User: What is the target? Here are the starting sequences.

Target: MESHPSIDQARGMLMTLGPCTADEAWEILVEVSQHSNTKLRAVAEELIATTEGEPLPTPVRVALGEALRRRRAATG

Starting binder: MNEPIIIIIKTIALLKNLLPQGDVDEDELERAAERVEKIIKKAIKKAAGGDDDDREIRRYRRLLRQVRRILRRIRRRKEKKKKAQ

The two are predicted to dock like this:
Amino acid sequence: MESHPSIDQARGMLMTLGPCTADEAWEILVEVSQHSNTKLRAVAEELIATTEGEPLPTPVRVALGEALRRRRAATG
Amino acid sequence: MNEPIIIIIKTIALLKNLLPQGDVDEDELERAAERVEKIIKKAIKKAAGGDDDDREIRRYRRLLRQVRRILRRIRRRKEKKKKAQ
């Protein structure tokens, strides 16, 4: 019941980018939210806003890069 | 099927946003772009085999060109980085 179009779309973007599972994409979103002090829905909306040419806010961009790097390192 | 193309469009936009900043490893970006390229190629193949209209195939082809351009940029930056070492 907690389905939100922005969060679902952001998870799909991350699943495509990773590549990763839906659960892993969720974990990345939560990690970015926590490390950027940005609410989860807001992170999702900011990711989607890049399609309109909006730059990703710096705290979110940095947190995302760190999350992706961390997961890459864990898999080798 | 319409949902996958929207996600692909958004993912390409994110890739473009991440590339100039250097916060994400270039090997990781290259792998992501290659995966997106593969997904688009499969979507074109599926659309060509079905009754999908030419507009959808043209949209996918446009996206394929965009991701290939991104791949060339990533590979050029990696080459520059190697030479600077």
């Amino acid at each position: 019941m907690e389905s939100h179009p922005s969060i679902d779309q952001a998870r799909g973007m991350l699943m495509t980018l990773g590549p990763c599972t839906a659960d892993e994409a969720w974990e990345i979103l939560v990690e970015v939210s926590q490390h950027s002090n940005t609410k989860l829905r807001a992170v999702a909306e900011e990711l989607i806003a890049t399609t309109e040419g909006e730059p990703l806010p710096t705290p979110v961009r940095v947190a995302l890069g760190e999350a992706l790097r961390r997961r890459r390192a864990a898999t080798g | 099927m319409n949902e996958p193309i929207i996600i692909i469009i958004k993912t390409i936009a994110l890739l473009k946003n991440l590339l100039p900043q250097g916060d994400v490893d270039e090997d990781e970006l290259e792998r992501a772009a290659e995966r997106v390229e593969k997904i688009i190629k499969k979507a074109i193949k599926k659309a060509a085999g079905g009754d999908d209209d030419d507009r959808e195939i043209r949209r996918y082809r446009r996206l394929l060109r965009q991701v290939r351009r991104i791949l060339r940029r990533i590979r050029r930056r990696k080459e520059k980085k190697k030479k600077a070492q």

Model: It is an ANTAR domain-containing protein from Streptomyces, possibly just one domain of it. All structures and outcomes here are computed, with binding judged from predicted interfaces rather than measured.

User: Where does the binder sit?

Model: On a mostly helical surface, where target M13, L17, L47, L64 and L68 form a hydrophobic patch bordered by T16, P19, T51 and the arginines R61, R69 and R72. The binder meets it with its first two helices and the loop between them.

User: What does the binder mutation L14M do?

Model: L14, in the first helix, rests against target M13 and L47. Methionine is computed to be unfavorable, and the variant has no reliable docked position. A flexible, unbranched chain may fill this spot less well than leucine.

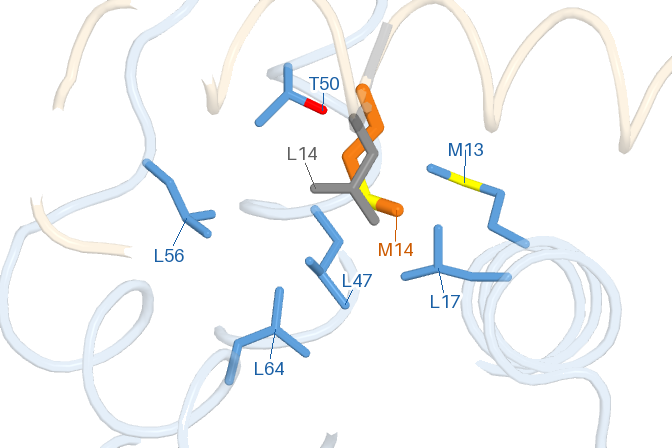
L14M is shown near target M13, L17 and L47, with the old side chain gray, the new one orange and target residues blue. Here and below, any dashes link polar atoms that lie close in one sampled model; the description keeps to bonds found in a majority of the models.

User: What about T11S, in the same helix?

Model: T11 touches target T16 and L17. The prediction is essentially unchanged, so the starting binder remains the working design. Serine keeps both contacts and binder L14 reaches target L17, perhaps offsetting the missing methyl group.

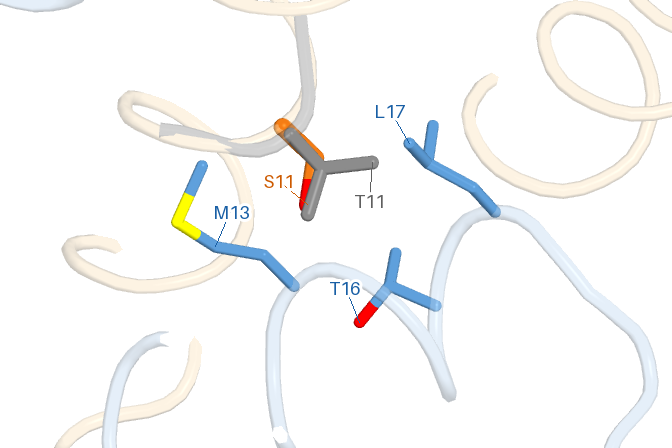
T11S is shown with target M13, T16 and L17.

User: And E28D?

Model: E28, in the second helix, lies against target L68 and R72, forming a salt bridge with the latter. The mutation brings a large predicted gain and enters the working design. Aspartate has the same partners, so contacts alone do not explain this. Its shorter chain may hold the salt bridge with less flexibility to give up.

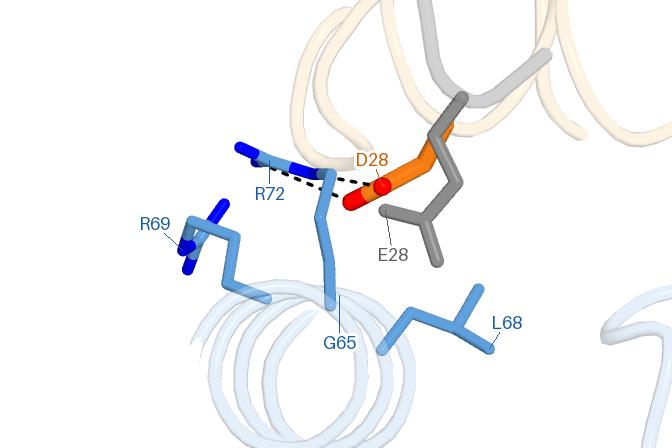
E28D appears with target L68, R69 and R72.

User: How does L18M fare?

Model: L18, in the first helix, meets target R61 and L64. The predicted loss is large. Methionine retains L64 but loses R61, and binder D28 comes away from target L68. Leucine's branched shape probably spans this part of the site better.

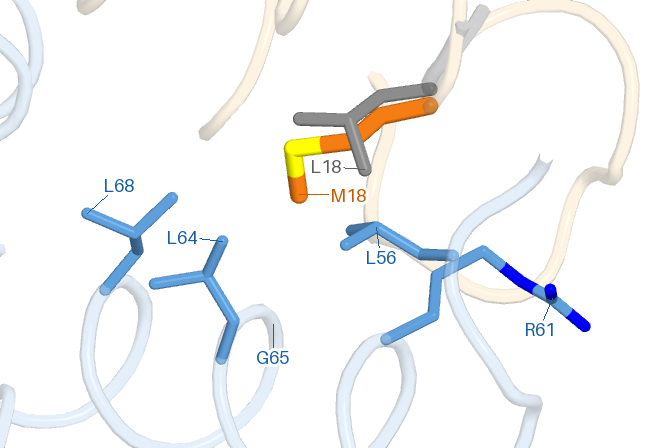
L18M is drawn among target R61, L64 and L68.

User: What does T11S do now that D28 is present?

Model: T11 still touches target T16 and L17. This time serine is computed to be unfavorable. It keeps those partners, and binder D28 gains a hydrogen bond to the backbone of target R69, so the contacts offer no clear cause. A mutation's effect can evidently depend on the surrounding design.

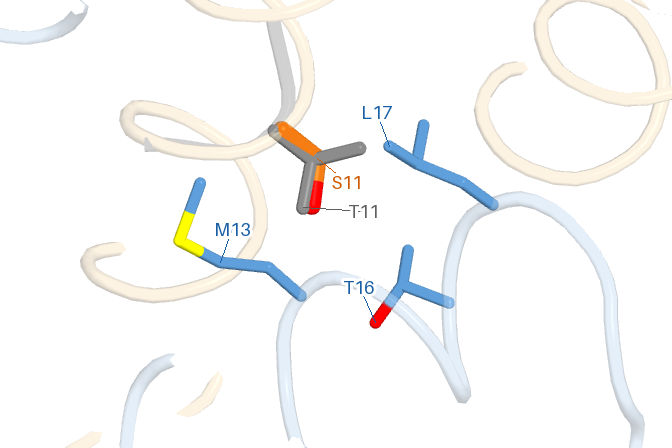
T11S is seen beside target T16 and L17.

User: What happens with L15K?

Model: L15, in the first helix, leans on target L17. Lysine gives a large predicted loss, with no dependable binding arrangement. It likely puts a charge where hydrophobic packing is needed.

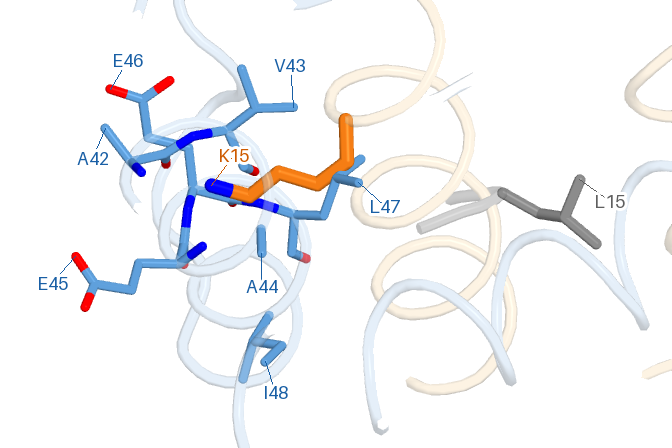
L15K, laid onto the earlier design's pose, is shown with target residues A42 to I48.

User: And R31W, in the second helix?

Model: R31 touches target R72, placing two positive charges close together. Tryptophan is computed to be unfavorable. It reaches target G18, R71, R72 and T75, and some contacts form elsewhere, but binder D25 loses its salt bridge to target R72, while binder D23 and D28 leave target V62 and L68, respectively. The ring may shift the neighboring interface.

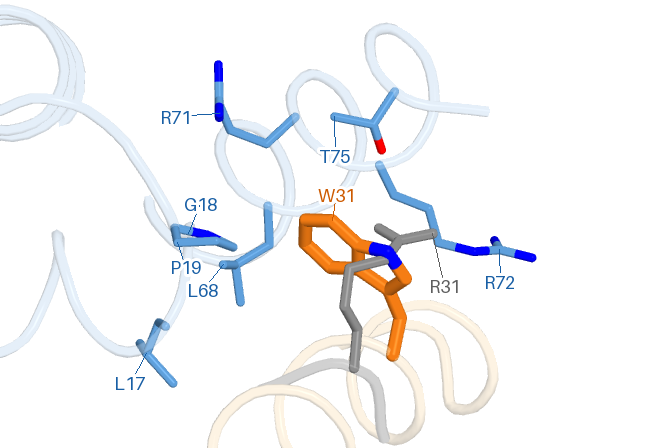
R31W is shown with target G18, R71, R72 and T75.

User: What about L14K?

Model: L14 sits against target M13 and L47. Lysine is computed to be strongly unfavorable, and no convincing complex emerges. Burying a charge among these nonpolar side chains is probably costly.

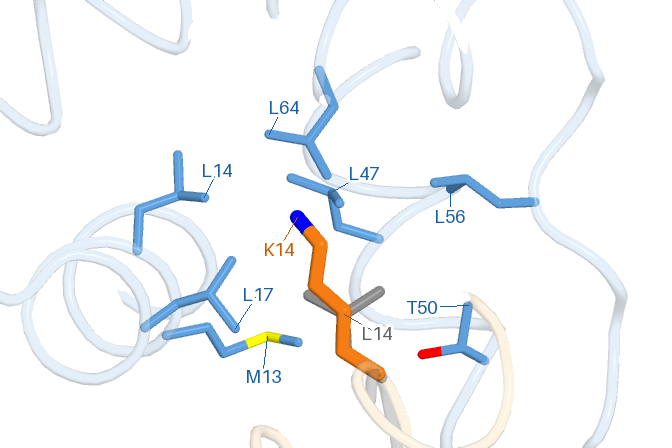
L14K, overlaid on the earlier design's pose, appears near target M13, L17 and L47.

User: How about R35S?

Model: R35, in the second helix, rests on target P19. This variant is a predicted gain and becomes the working design. Serine keeps P19 and hydrogen-bonds to the backbone of target T16, which binder I39 now touches too. A small polar residue seems to let the helix settle closer.

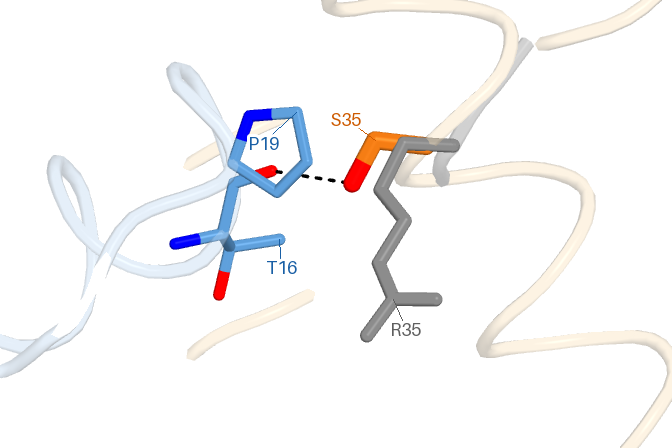
R35S is drawn with target T16 and P19.

User: What does R31M do?

Model: R31 still lies against the like-charged target R72. The result is a predicted loss. Methionine keeps that contact without the charge, so relieving the apparent repulsion is not enough, and the contacts do not reveal why.

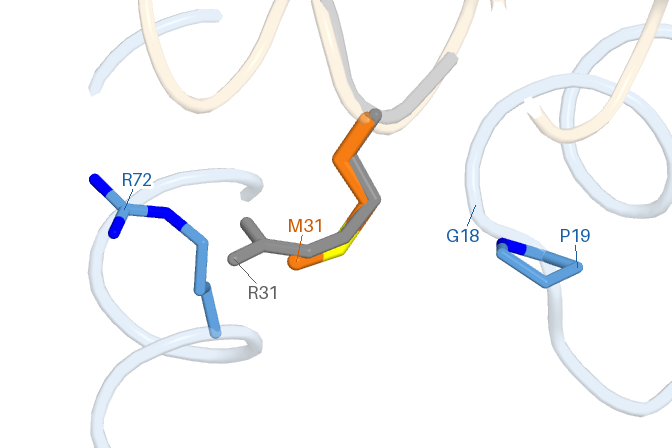
R31M appears beside target G18, P19 and R72.

User: And L15A?

Model: L15 contacts target L17. Shortening it is computed to be strongly unfavorable. Alanine only grazes L17, and binder I39 loses target T16. Together with the lysine variant, this suggests the position needs both size and hydrophobicity.

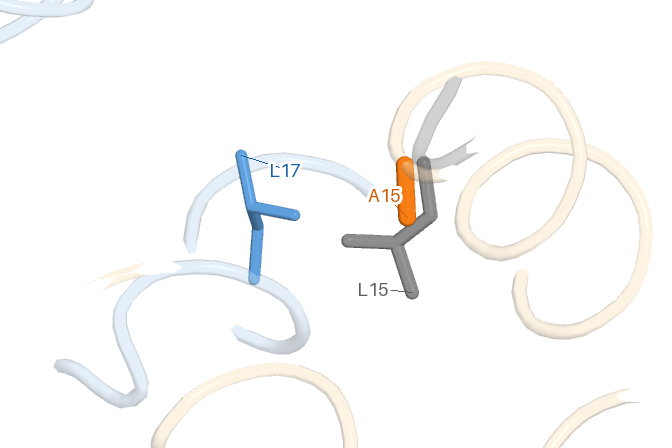
L15A is shown with target L17.

User: What about A32V?

Model: A32, in the second helix, also touches target L17. A large predicted loss follows. Valine keeps the contact and binder L14 gains one with target L17, so nothing visibly breaks. Valine may crowd a tight space, and it suits helices less well than alanine.

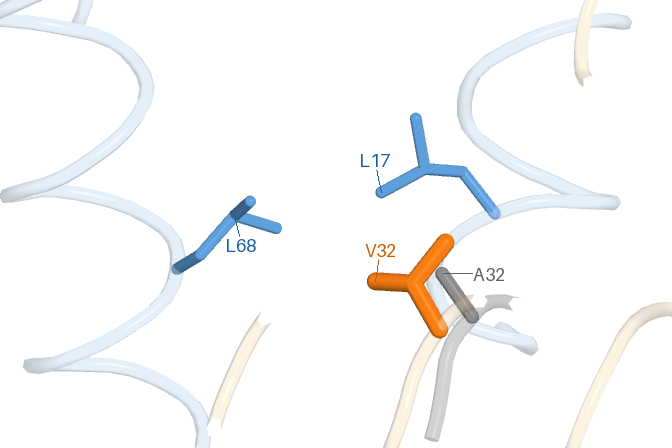
A32V is drawn near target L17 and L68.

User: How does D23L fare, in the loop?

Model: D23 touches target R61 and V62 and forms a salt bridge with R61. Leucine is computed to be strongly unfavorable. It still meets R61, but loses V62 and the salt bridge, while binder D28 picks up target R69. Nonpolar contact apparently cannot replace the charge pairing.

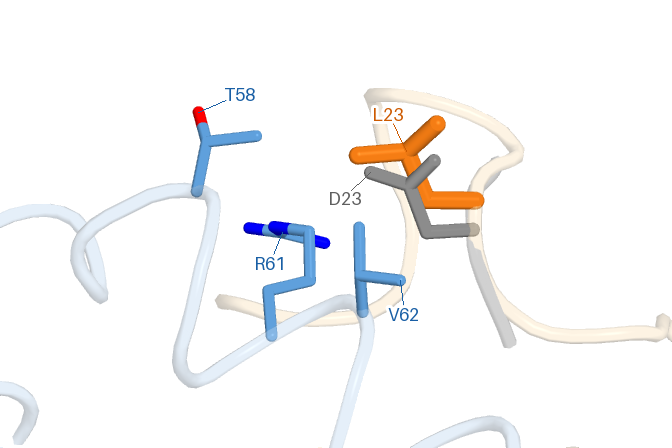
D23L is shown with target T58, R61 and V62.

User: And L14D?

Model: L14's partners remain target M13 and L47. Aspartate produces a large predicted loss and no trustworthy docking. Either charge seems to clash with this hydrophobic spot, and the methionine variant suggests that shape matters too.

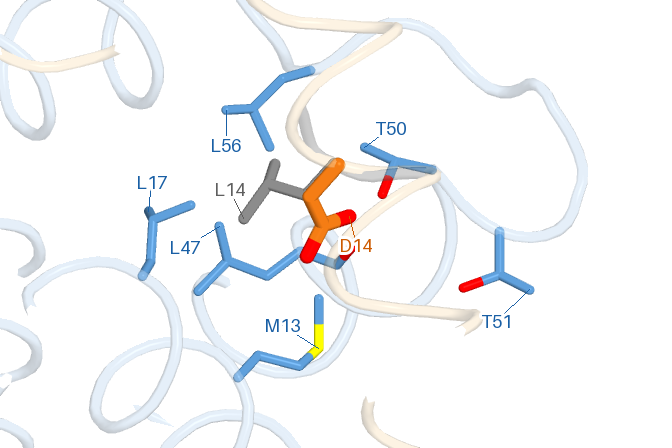
L14D, placed on the earlier design's pose, is seen near target M13, L17 and L47.

User: What happens with R31L?

Model: R31 is again next to target R72. Leucine is computed to be unfavorable. Like methionine, it keeps the R72 contact, leaving the reason unclear. A hydrophobic side chain may simply gain little at this polar edge.

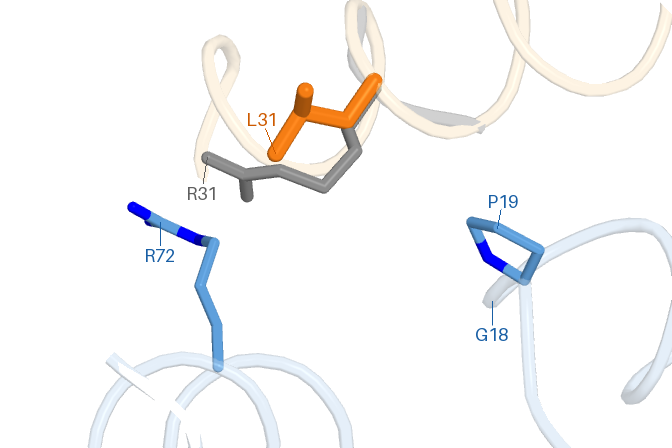
R31L appears with target G18, P19 and R72.

User: What about V24N?

Model: V24, in the loop, sits over target G65. The predicted loss is large. Asparagine merely brushes target G65 and L68, binder D23 loses its packing against target R61 and V62, and binder D28 leaves target L68. Valine probably seats the loop on the flat surface that glycine exposes.

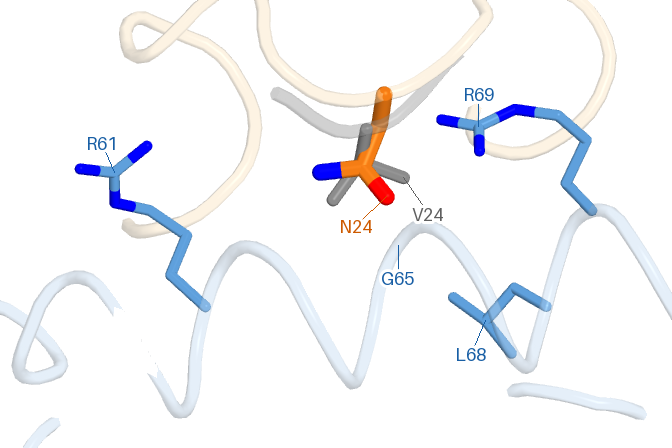
V24N is drawn among target R61, G65 and L68.

User: And A32F?

Model: A32 faces target L17. Phenylalanine is computed to be strongly unfavorable. It touches target L17 and L68, but despite new contacts elsewhere, binder L15, V24 and D28 lose target L17, G65 and L68, respectively. As with valine, the likely trouble is too much bulk.

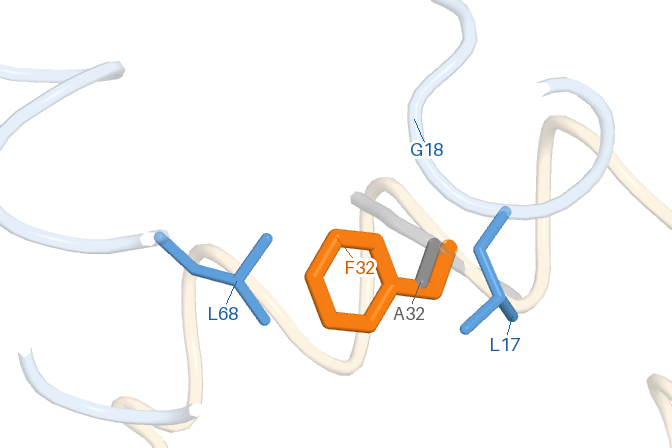
A32F is shown with target L17, G18 and L68.

User: What does V36A do?

Model: V36, in the second helix, makes only glancing contact with target T16. Alanine is computed to be favorable and joins the working design. Its own contact stays marginal, while target L17 trades binder T11 for binder L14. The benefit may be indirect, through easier helix formation or a small packing adjustment.

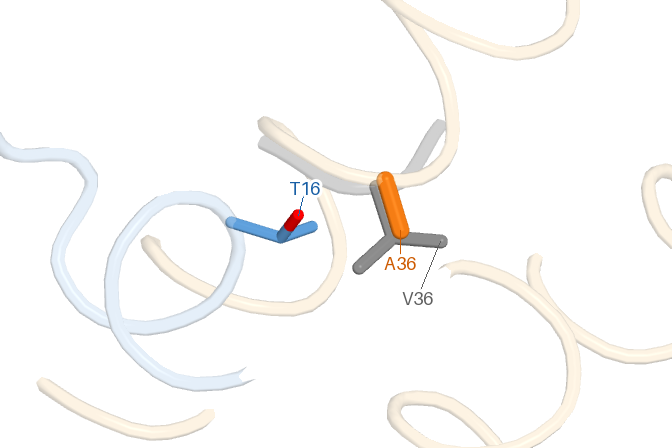
V36A appears beside target T16.

User: How about R31F?

Model: In the current working design, R31 only skims target G18, P19 and R72. There is no clear predicted change, so arginine stays. Phenylalanine meets target R72 and T75, and binder I7, T11 and L14 gain contacts. However, binder D25 loses its salt bridge to target R72, and binder L14 and D28 leave target L17 and L68, respectively. These effects may cancel.

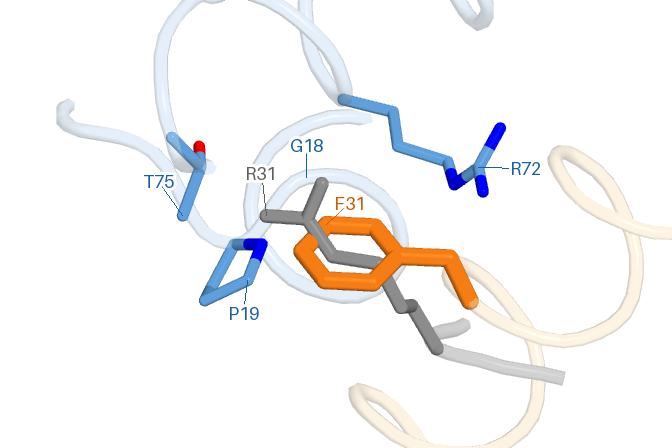
R31F is shown with target G18, P19, R72 and T75.

User: Which design comes out best overall?

Model: E28D+R35S+V36A, a large predicted gain over the start, with a confidently modelled interface.

Its sequence is: MNEPIIIIIKTIALLKNLLPQGDVDEDDLERAAESAEKIIKKAIKKAAGGDDDDREIRRYRRLLRQVRRILRRIRRRKEKKKKAQ

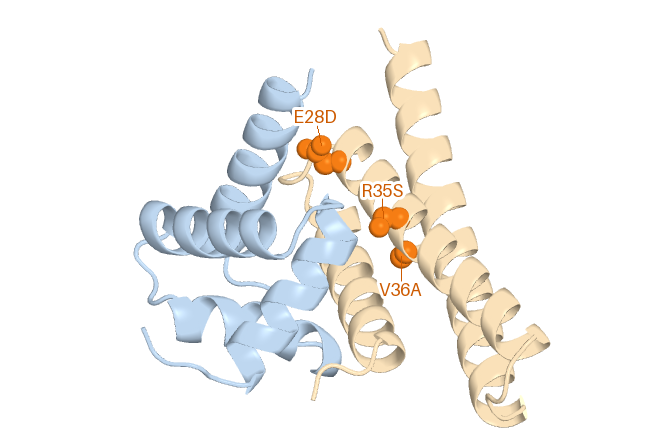
The whole final complex is shown with the target pale blue, the binder pale orange and the side chains that differ from the start as orange spheres.

User: So what does this target want from a binder?

Model: The predictions favor a closely fitted hydrophobic center. That means leucine at binder position 14 against target M13, L17 and L47, leucine at 18 against target R61 and L64, and valine at 24 over target G65. Binder L15 is worth keeping too, although its direct contact with target L17 is no longer evident in the final model. Threonine is the safer choice at 11.

Around that center, they favor acidic residues facing the target's arginines: binder D23 with R61, D25 with R69 and R72, and D28 with R72, where aspartate does better than glutamate. Binder D25 was never varied, nor was binder N17, which hydrogen-bonds to the backbone of target E54 and L56, so their importance is inferred from contacts alone.

Along the second helix, small side chains are preferred: alanine at 32 and 36, and serine at 35 to reach the backbone of target T16. The predictions argue against charges at binder positions 14 and 15, shrinking 15, methionine at 14 or 18, a hydrophobic replacement at 23, a polar one at 24, and extra bulk at 32. Hydrophobic replacements for binder R31 offer no predicted gain, despite its closeness to target R72.